Target, the CRISPR-associated protein Cse2 from Enterobacterales (possibly a single domain): MNGELKIGQAIACAFKEGNQSEQAKARLRLLLACEDTEETCRILRPLLSLIQSRVKQSLDYAALLEDLFWFHENASSKKARWVQQFYHNPDEKNQGEA

Starting binder, a 121-residue nanobody: QVQLQESGGGLVQAGGSLRLSCAASRSNSEIYGTNWYRQPPGMQRELVATIIEDGNTSYADSVKGRFTISRDRARNTVYLQMNSLKPEDTGVYYCNAIALNRRTRVVNEYWGQGTQVTVSS

The predicted pose of the binder on its target:
Amino acid sequence: MNGELKIGQAIACAFKEGNQSEQAKARLRLLLACEDTEETCRILRPLLSLIQSRVKQSLDYAALLEDLFWFHENASSKKARWVQQFYHNPDEKNQGEA
Amino acid sequence: QVQLQESGGGLVQAGGSLRLSCAASRSNSEIYGTNWYRQPPGMQRELVATIIEDGNTSYADSVKGRFTISRDRARNTVYLQMNSLKPEDTGVYYCNAIALNRRTRVVNEYWGQGTQVTVSS
Repeated sequence: MNGELKIGQAIACAFKEGNQSEQAKARLRLLLACEDTEETCRILRPLLSLIQSRVKQSLDYAALLEDLFWFHENASSKKARWVQQFYHNPDEKNQGEA
Repeated sequence: QVQLQESGGGLVQAGGSLRLSCAASRSNSEIYGTNWYRQPPGMQRELVATIIEDGNTSYADSVKGRFTISRDRARNTVYLQMNSLKPEDTGVYYCNAIALNRRTRVVNEYWGQGTQVTVSS
């Protein structure tokens, strides 16, 4: 089932302190350091498992798959969007308005 | 390594304006995003605004419509224009960048030293 939560938001939501959590920031930085789709998927696998166990909102898997499909062409743009998503944590406020 | 230097803080009356600057040294790093945080007296640091590499911006609800984050690529500087300032905006303002070091290929978070903003009633 596809949801509306973006990957960057989901990483922040998986930790109590949200986007101020050092653990959340470390996970984001590992994802941002990936150079190709294979490495990105390897980093994502345990991260998605963690998100699934901690976050009630459903992830937008379609958006994530699209990011991965086009990762080779515009990885920096995708990573910048993930950073924006991370810093607009929906804990007390609306989940990142597009 | 990215070094960040904030400036532009000071004392201002409520209703006034200030523009903060965050100058980044060296451009060998790929910056994915730059944030402004603030730390009010006796409180935890809070996110104020974000600008990402493609120019898209985001704001905390408490500052929407009053603050604007922007970037001058030629000067390698990110600004925070703060209008209609309130005493609640008082605090130390920090800039923060998430960047890839192209040599080591490590992504790190970098912080400036902070600049004080005091809004008097």

The site is largely helical. At the outset, the target's Leu32, Lys79, Ala80, Gln84 and Tyr87 meet the binder's CDR1 and CDR2, while its Lys25, Arg29, Ala33 and Glu35 meet CDR3. Numbering is sequential along each chain and follows no antibody scheme.

All structures and binding changes are computed from predicted interfaces, not measured. Each mutant is made from the working design, the best so far, and replaces it only if predicted to improve on it. Substituted residues always belong to the binder, and their contact partners to the target.

## Mutant 1

Two CDR2 substitutions, p.Asp54Met and p.Tyr59Asp, replace an aspartate with no stable target contact and a tyrosine that grazes His88. Following these changes, the binder is predicted to bind more strongly, and it becomes the working design. Met54 lies against target Ser77, Ala80 and Arg81, while Asp59 still only grazes His88. The added nonpolar contact is the likelier explanation, although neither substitution is tested alone.

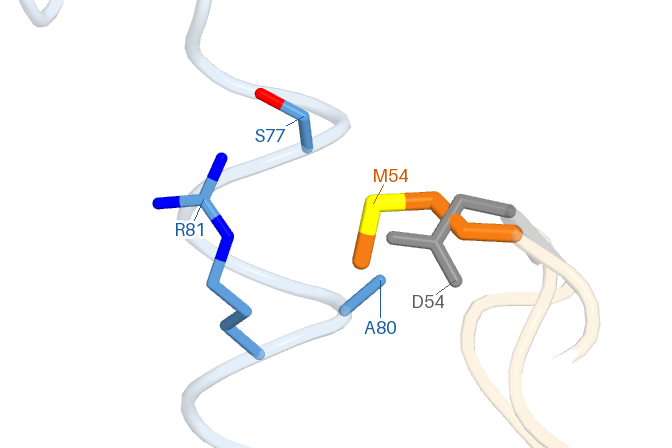
The p.Asp54Met substitution beside Ser77, Ala80 and Arg81, with the old side chain gray, the new one orange and target residues blue. Here and below, any dashes link polar atoms that lie close in one sampled model; only those that persist from model to model count as bonds in the text.

## Mutant 2

Here p.Tyr32Phe alters a CDR1 ring resting on Leu32 and Lys79, and p.Thr50Lys replaces a CDR2 hydrogen bond partner of His88. The binder with this pair is a far weaker predicted hit than the working design. No reliable binding geometry emerges. A long, charged lysine may fit poorly in threonine's place, but the lost tyrosine hydroxyl could also contribute.

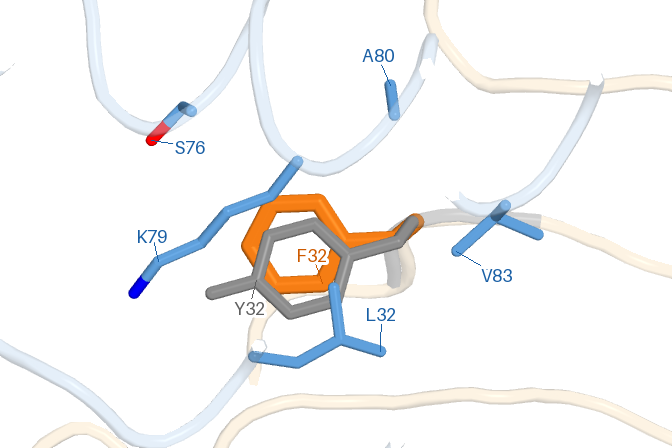
The p.Tyr32Phe substitution overlaid on the earlier pose, near target Leu32, Lys79 and Val83.

## Mutant 3

This mutant combines p.Asn56His, at a CDR2 residue that brushes Gln84, with p.Val107Asp, at a CDR3 residue nestled against Arg29, Leu32 and Ala33. If both are introduced, the target is expected to find the binder a much looser partner. The complex cannot be modelled with confidence. Placing a carboxylate against leucine and alanine is plausibly costly, though His56 may share responsibility.

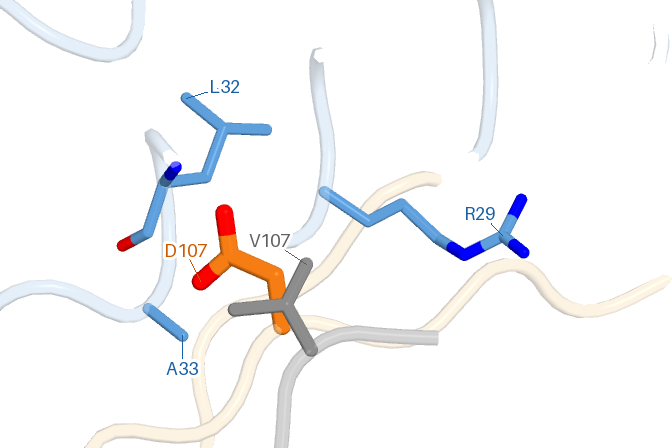
The p.Val107Asp substitution overlaid on the earlier pose, with target Arg29, Leu32 and Ala33.

## Mutant 4

The substitution p.Tyr32Met removes the ring from Leu32 and Lys79, and p.Arg102Tyr changes a CDR3 residue with no lasting contact. Following both, predicted binding is much weaker. The binder adopts another pose, with Met32 against target Thr37, Cys41 and Leu68 and Tyr102 still unengaged. A flexible chain may anchor the original pose less well than a flat ring.

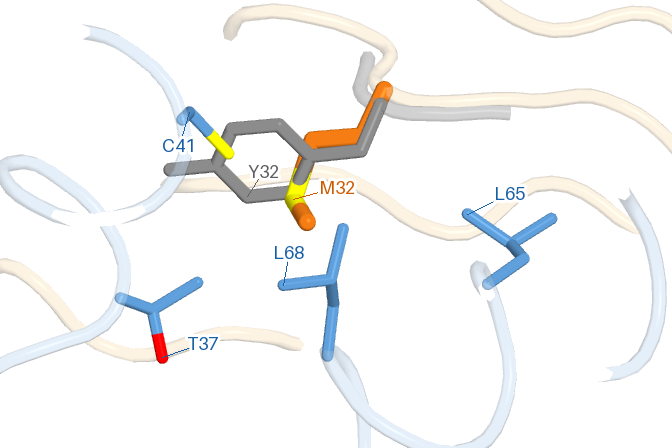
The p.Tyr32Met substitution near target Thr37, Cys41 and Leu68, with the old binder superposed on the new pose.

## Mutant 5

In CDR2, p.Ser58Gly removes a small side chain that sits against His88. The binder with Gly58 is a far weaker predicted hit. Glycine makes no persistent contact, and its extra backbone freedom may also loosen this edge of CDR2.

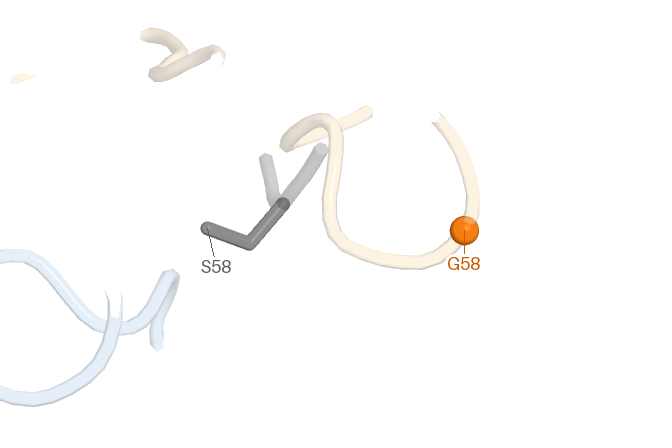
The p.Ser58Gly substitution, with the old binder superposed on the new pose and no target residue close enough to draw.

## Mutant 6

The pair p.Gly33Pro in CDR1 and p.Asn96Gln in CDR3 changes residues that lightly touch Val83 and Tyr87, respectively. With these engineered in, the target is predicted to find a much looser partner. The binder's placement is uncertain. Proline restricts the backbone and both substitutions add bulk, so either could disturb a close fit.

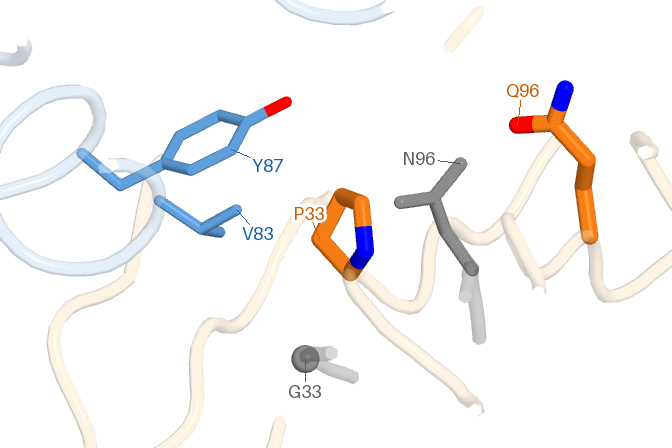
The p.Gly33Pro and p.Asn96Gln substitutions, with target Val83 and Tyr87.

## Mutant 7

In CDR3, p.Arg105Gln removes a salt bridge to Glu35, and p.Glu109Ser removes one to Lys25 along with a close like-charge approach to Glu22. After these substitutions, computed binding falls sharply. The pose changes, leaving Gln105 skimming target Glu38 and Ser109 against Phe69. The charge pairs probably help orient CDR3, although their separate contributions are unresolved.

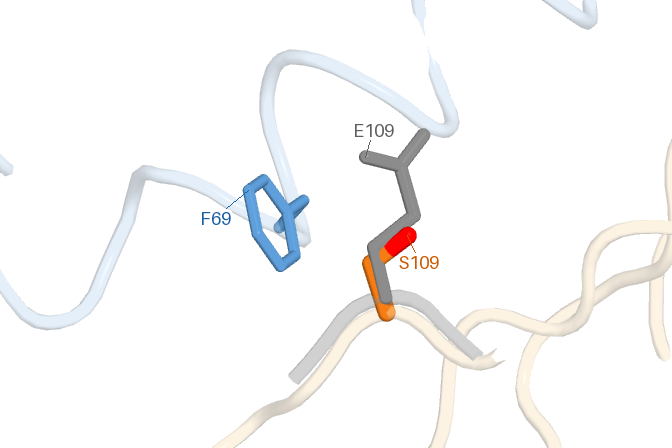
The p.Glu109Ser substitution beside target Phe69, with the old binder superposed on the new pose.

## Mutant 8

The single substitution p.Glu53Thr shortens a CDR2 side chain that just reaches Ala80. The resulting binder is a weaker predicted hit than the working design. It docks differently, and Thr53 has no stable partner. A short side chain branched next to the backbone may lack the reach or shape needed here.

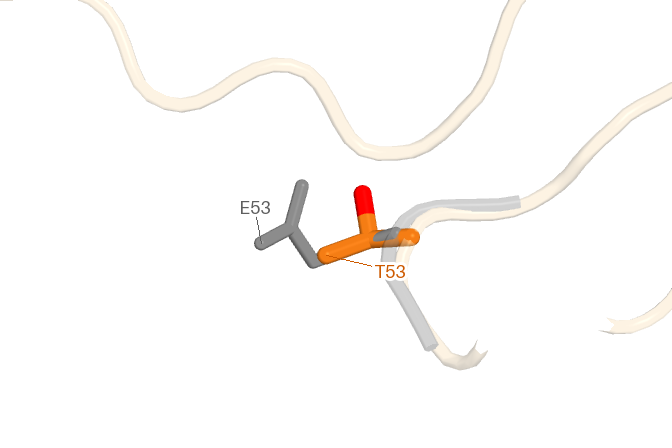
The p.Glu53Thr substitution, with the old binder superposed on the new pose and no target residue within drawing range.

## Mutant 9

Here p.Met54Asp reverts the methionine lying on Ser77, Ala80 and Arg81, and p.Asn56His replaces the asparagine skirting Gln84. If both are introduced, the target is expected to hold the binder far more loosely. Asp54 forms a salt bridge with Arg81, while His56 leans on and hydrogen bonds to the same arginine. These polar contacts apparently fail to replace methionine's coverage, though histidine may carry its own penalty.

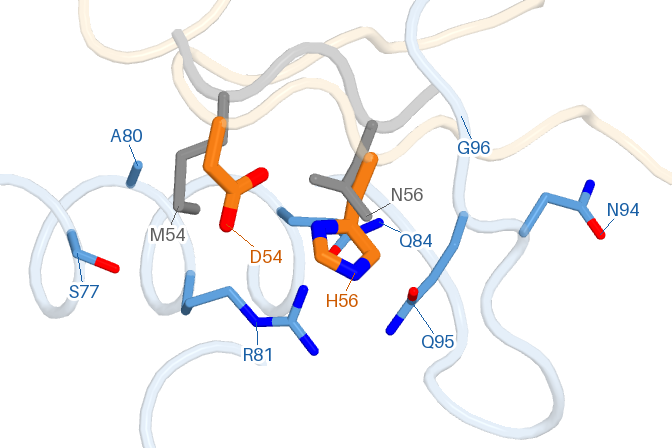
The p.Met54Asp and p.Asn56His substitutions near target Ser77, Ala80, Arg81 and Gln84.

## Mutant 10

This mutant pairs p.Gly33Arg, at the glycine bordering Val83, with p.Met54Leu, at the methionine covering Ser77, Ala80 and Arg81. Following these changes, predicted binding is far weaker, and no dependable complex is obtained. Arginine in a space occupied by glycine is the more obvious suspect, so the result says little about leucine at position 54.

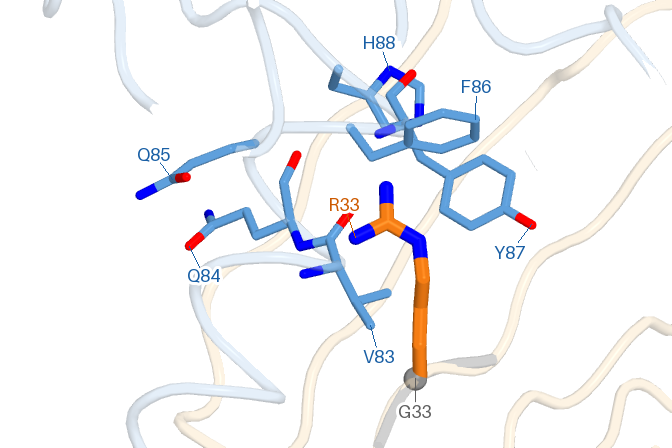
The p.Gly33Arg substitution overlaid on the earlier pose, beside target residues Val83 to His88.

## Mutant 11

In CDR3, p.Ile98His replaces an aliphatic side chain resting on Tyr87. The binder with His98 is a much weaker predicted hit. Histidine keeps the contact and adds a hydrogen bond to Tyr87, so the contacts alone do not explain the loss. Burying a polar ring may cost more than that bond returns.

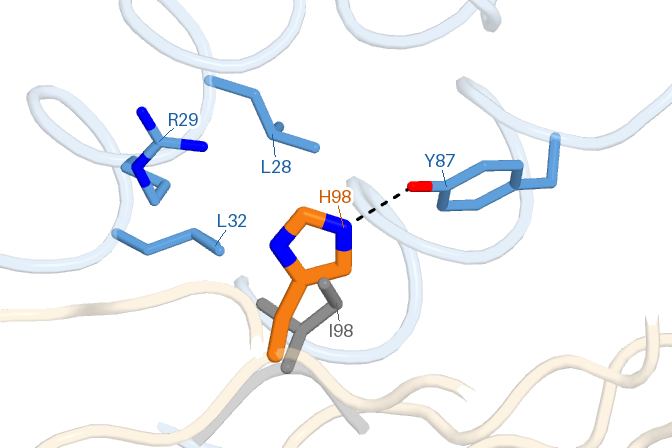
The p.Ile98His substitution among target Leu28, Arg29, Leu32 and Tyr87.

## Mutant 12

The reversion p.Met54Asp, at the contact with Ser77, Ala80 and Arg81, now accompanies p.Val107Ala, at the contact with Arg29, Leu32 and Ala33. With both in place, the target is predicted to find a looser partner. Asp54 is unengaged, and Ala107 retains only Arg29, to which it makes a backbone hydrogen bond. Binder Leu100 picks up target Ala33, but this seemingly cannot offset the nonpolar surface lost across the two positions.

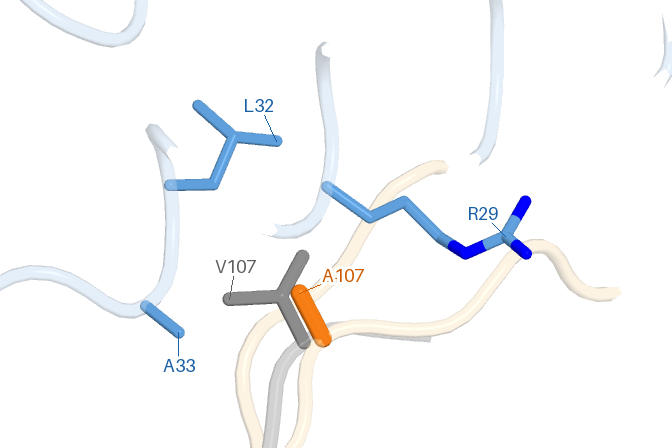
The p.Val107Ala substitution, with target Arg29, Leu32 and Ala33.

## Mutant 13

Here p.Asn35Gln lengthens a CDR1 residue lying against Tyr87, and p.Arg105Phe replaces the salt bridge partner of Glu35. After these substitutions, modelled binding is weaker. The binder relocates, with Gln35 on target Phe69 and Phe105 on target Gln52 and Tyr61. As in mutant 7, loss of Arg105 accompanies a changed pose, consistent with an orienting role without proving one.

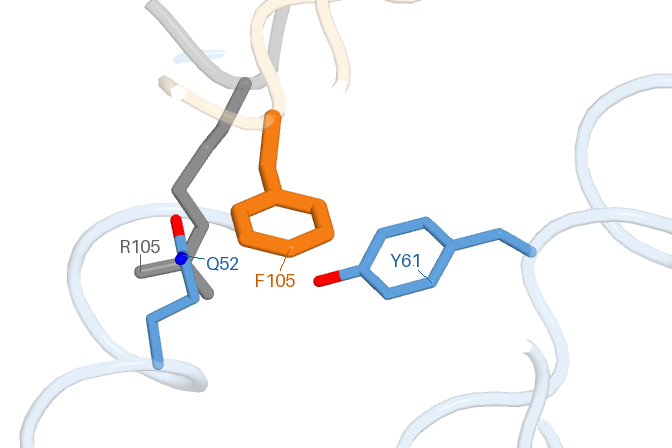
The p.Arg105Phe substitution near target Gln52 and Tyr61, with the old binder superposed on the new pose.

## Mutant 14

In CDR3, p.Val107Tyr enlarges the residue facing Arg29, Leu32 and Ala33, while p.Glu109Tyr removes the charge paired with Lys25. The binder with both tyrosines is a far weaker predicted hit. In a different pose, Tyr107 meets target Thr37 and Tyr109 meets Phe69. Crowding at position 107, the missing salt bridge, or both may displace the loop.

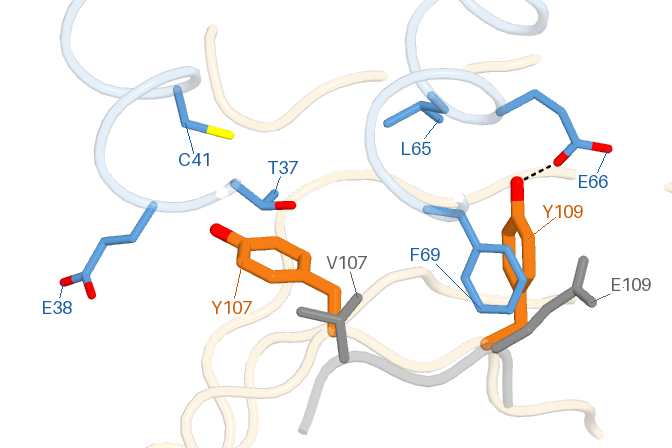
The p.Val107Tyr and p.Glu109Tyr substitutions near target Thr37 and Phe69, with the old binder superposed on the new pose.

## Mutant 15

This mutant combines p.Tyr32Phe, at the ring on Leu32 and Lys79, with p.Met54Asp, at the contact with Ser77, Ala80 and Arg81. If both are introduced, the target is expected to find a looser partner. Phe32 keeps the tyrosine's partners and adds Val83, while Asp54 forms a salt bridge with Arg81. The preserved ring contacts suggest that losing methionine is the main cost, although this is not isolated.

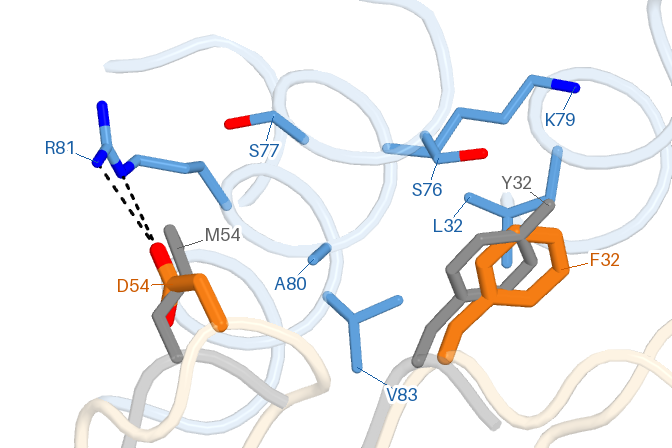
The p.Tyr32Phe and p.Met54Asp substitutions near target Leu32, Lys79, Arg81 and Val83.

## Mutant 16

In CDR2, p.Ile52Arg replaces a side chain seated on Ala80 and Gln84. Following this substitution, the binder is predicted to bind much more weakly, and its position on the target is unresolved. Arginine probably overfills a close nonpolar contact and brings positive charge near target Arg81.

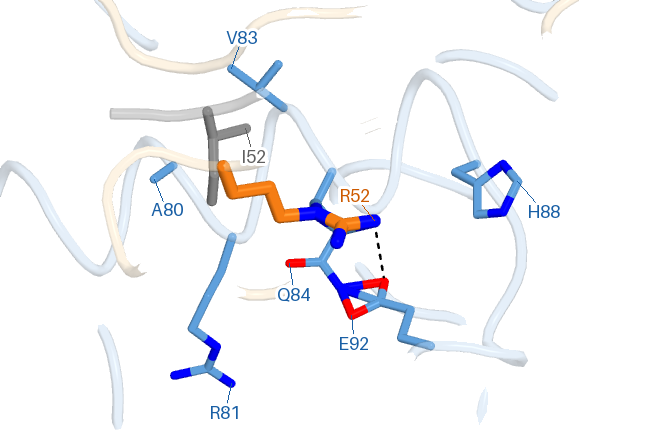
The p.Ile52Arg substitution near target Ala80, Arg81 and Gln84.

## Mutant 17

The substitution p.Asn56Asp adds negative charge to a residue in marginal contact with Gln84. The binder with Asp56 is a stronger predicted hit and becomes the working design. Asp56 forms a salt bridge with target Arg81, the likely source of the gain. Unlike aspartate at position 54, it supplies this pairing without sacrificing Met54.

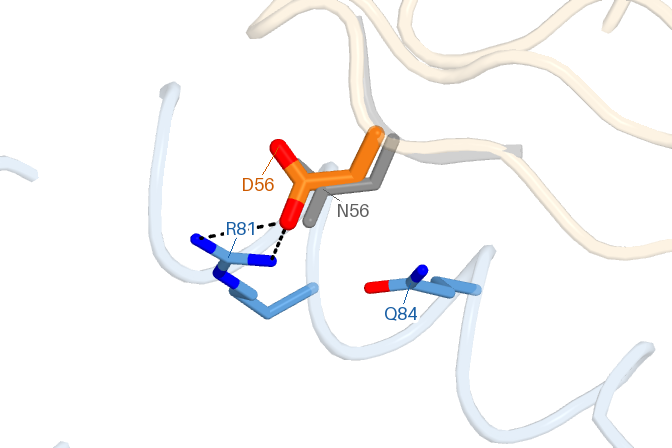
The p.Asn56Asp substitution, with target Arg81 and Gln84.

## Mutant 18

In CDR1, p.Gly33Ala adds a methyl group where the binder passes close to Val83. If it is introduced, the target is predicted to find a much looser partner. Ala33 presses on Val83, but binder Asn35 loses Tyr87 and Met54 loses Ala80. Even a methyl appears to prop the surfaces apart, which would also fit the proline and arginine mutants.

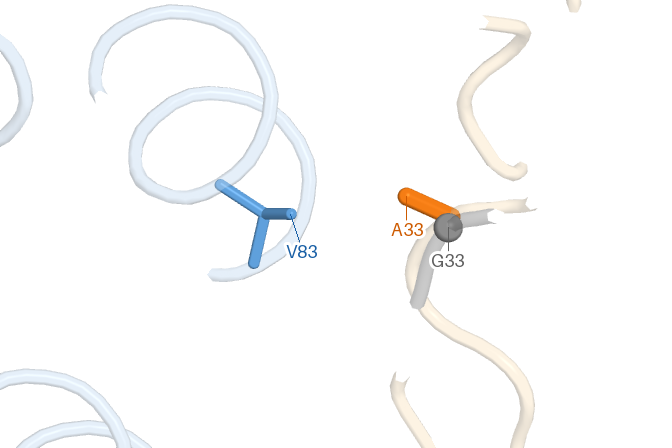
The p.Gly33Ala substitution beside target Val83.

## Mutant 19

The pair p.Asn35Leu and p.Glu53Leu replaces polar residues that respectively rest on Tyr87 and graze Ala80. Following these substitutions, predicted binding is stronger, and both are retained. Leu35 keeps the Tyr87 contact, and Leu53 covers Ser76 and Ala80. Binder Tyr32 also gains Ser76 and Ala80, while Glu109 no longer lies closely against Lys25 but keeps the salt bridge. Better nonpolar complementarity is the likely cause, and credit cannot be divided between the leucines.

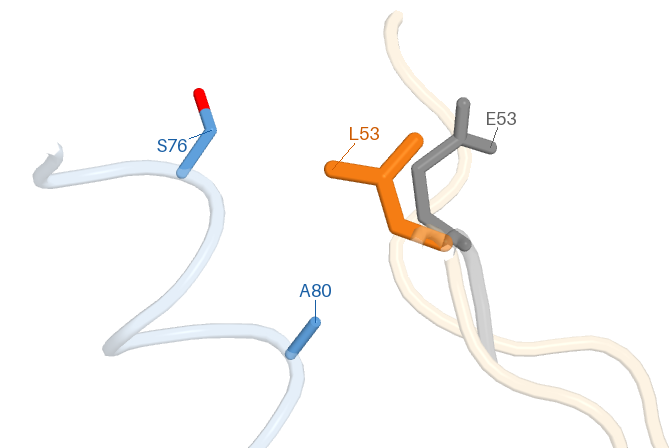
The p.Glu53Leu substitution, with target Ser76 and Ala80.

## Final design and interface preferences

The best design overall carries p.Asn35Leu, p.Glu53Leu, p.Asp54Met, p.Asn56Asp and p.Tyr59Asp. It is predicted to bind far better than the starting nanobody, with a confidently modelled interface.

Final sequence: QVQLQESGGGLVQAGGSLRLSCAASRSNSEIYGTLWYRQPPGMQRELVATIILMGDTSDADSVKGRFTISRDRARNTVYLQMNSLKPEDTGVYYCNAIALNRRTRVVNEYWGQGTQVTVSS

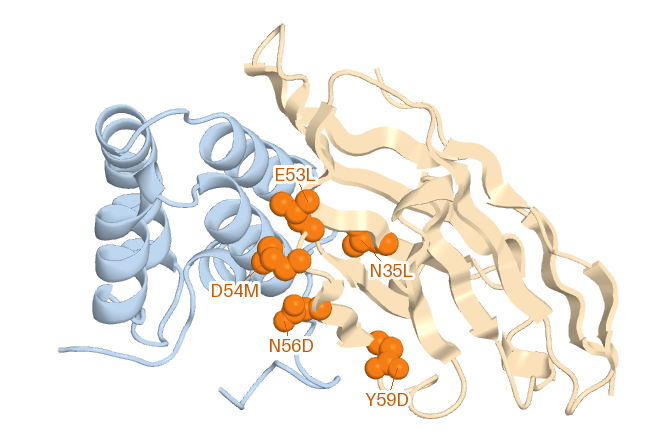
The final complex, with the target pale blue, the binder pale orange and side chains that differ from the start as orange spheres.

The predictions favor nonpolar coverage of the target helix from Ser76 to Tyr87. On the binder, this means an aromatic ring at position 32, Ile52, Leu53 and Met54 around target Ala80, and Leu35, Leu47 and Ile98 against Tyr87. Position 33 is best left as glycine and position 58 as serine, while the medium-sized Val107 suits target Arg29, Leu32 and Ala33.

Around this core, the favored charges are Asp56 opposite target Arg81, Arg105 opposite Glu35 and Glu39, and Glu109 opposite Lys25. Binder Glu30 and Tyr37 hydrogen bond to Ser76 and Gln20, though neither is tested by substitution. The evidence at positions 32, 35, 54, 105, 107 and 109, and for Leu53, comes from paired substitutions and is correspondingly less certain.

The predictions disfavor a side chain at position 33, arginine at 52, threonine at 53 and histidine at 98. More generally, they argue against trading a fitted nonpolar contact for a hydrogen bond or salt bridge, and favor adding complementary charge where it leaves those contacts intact.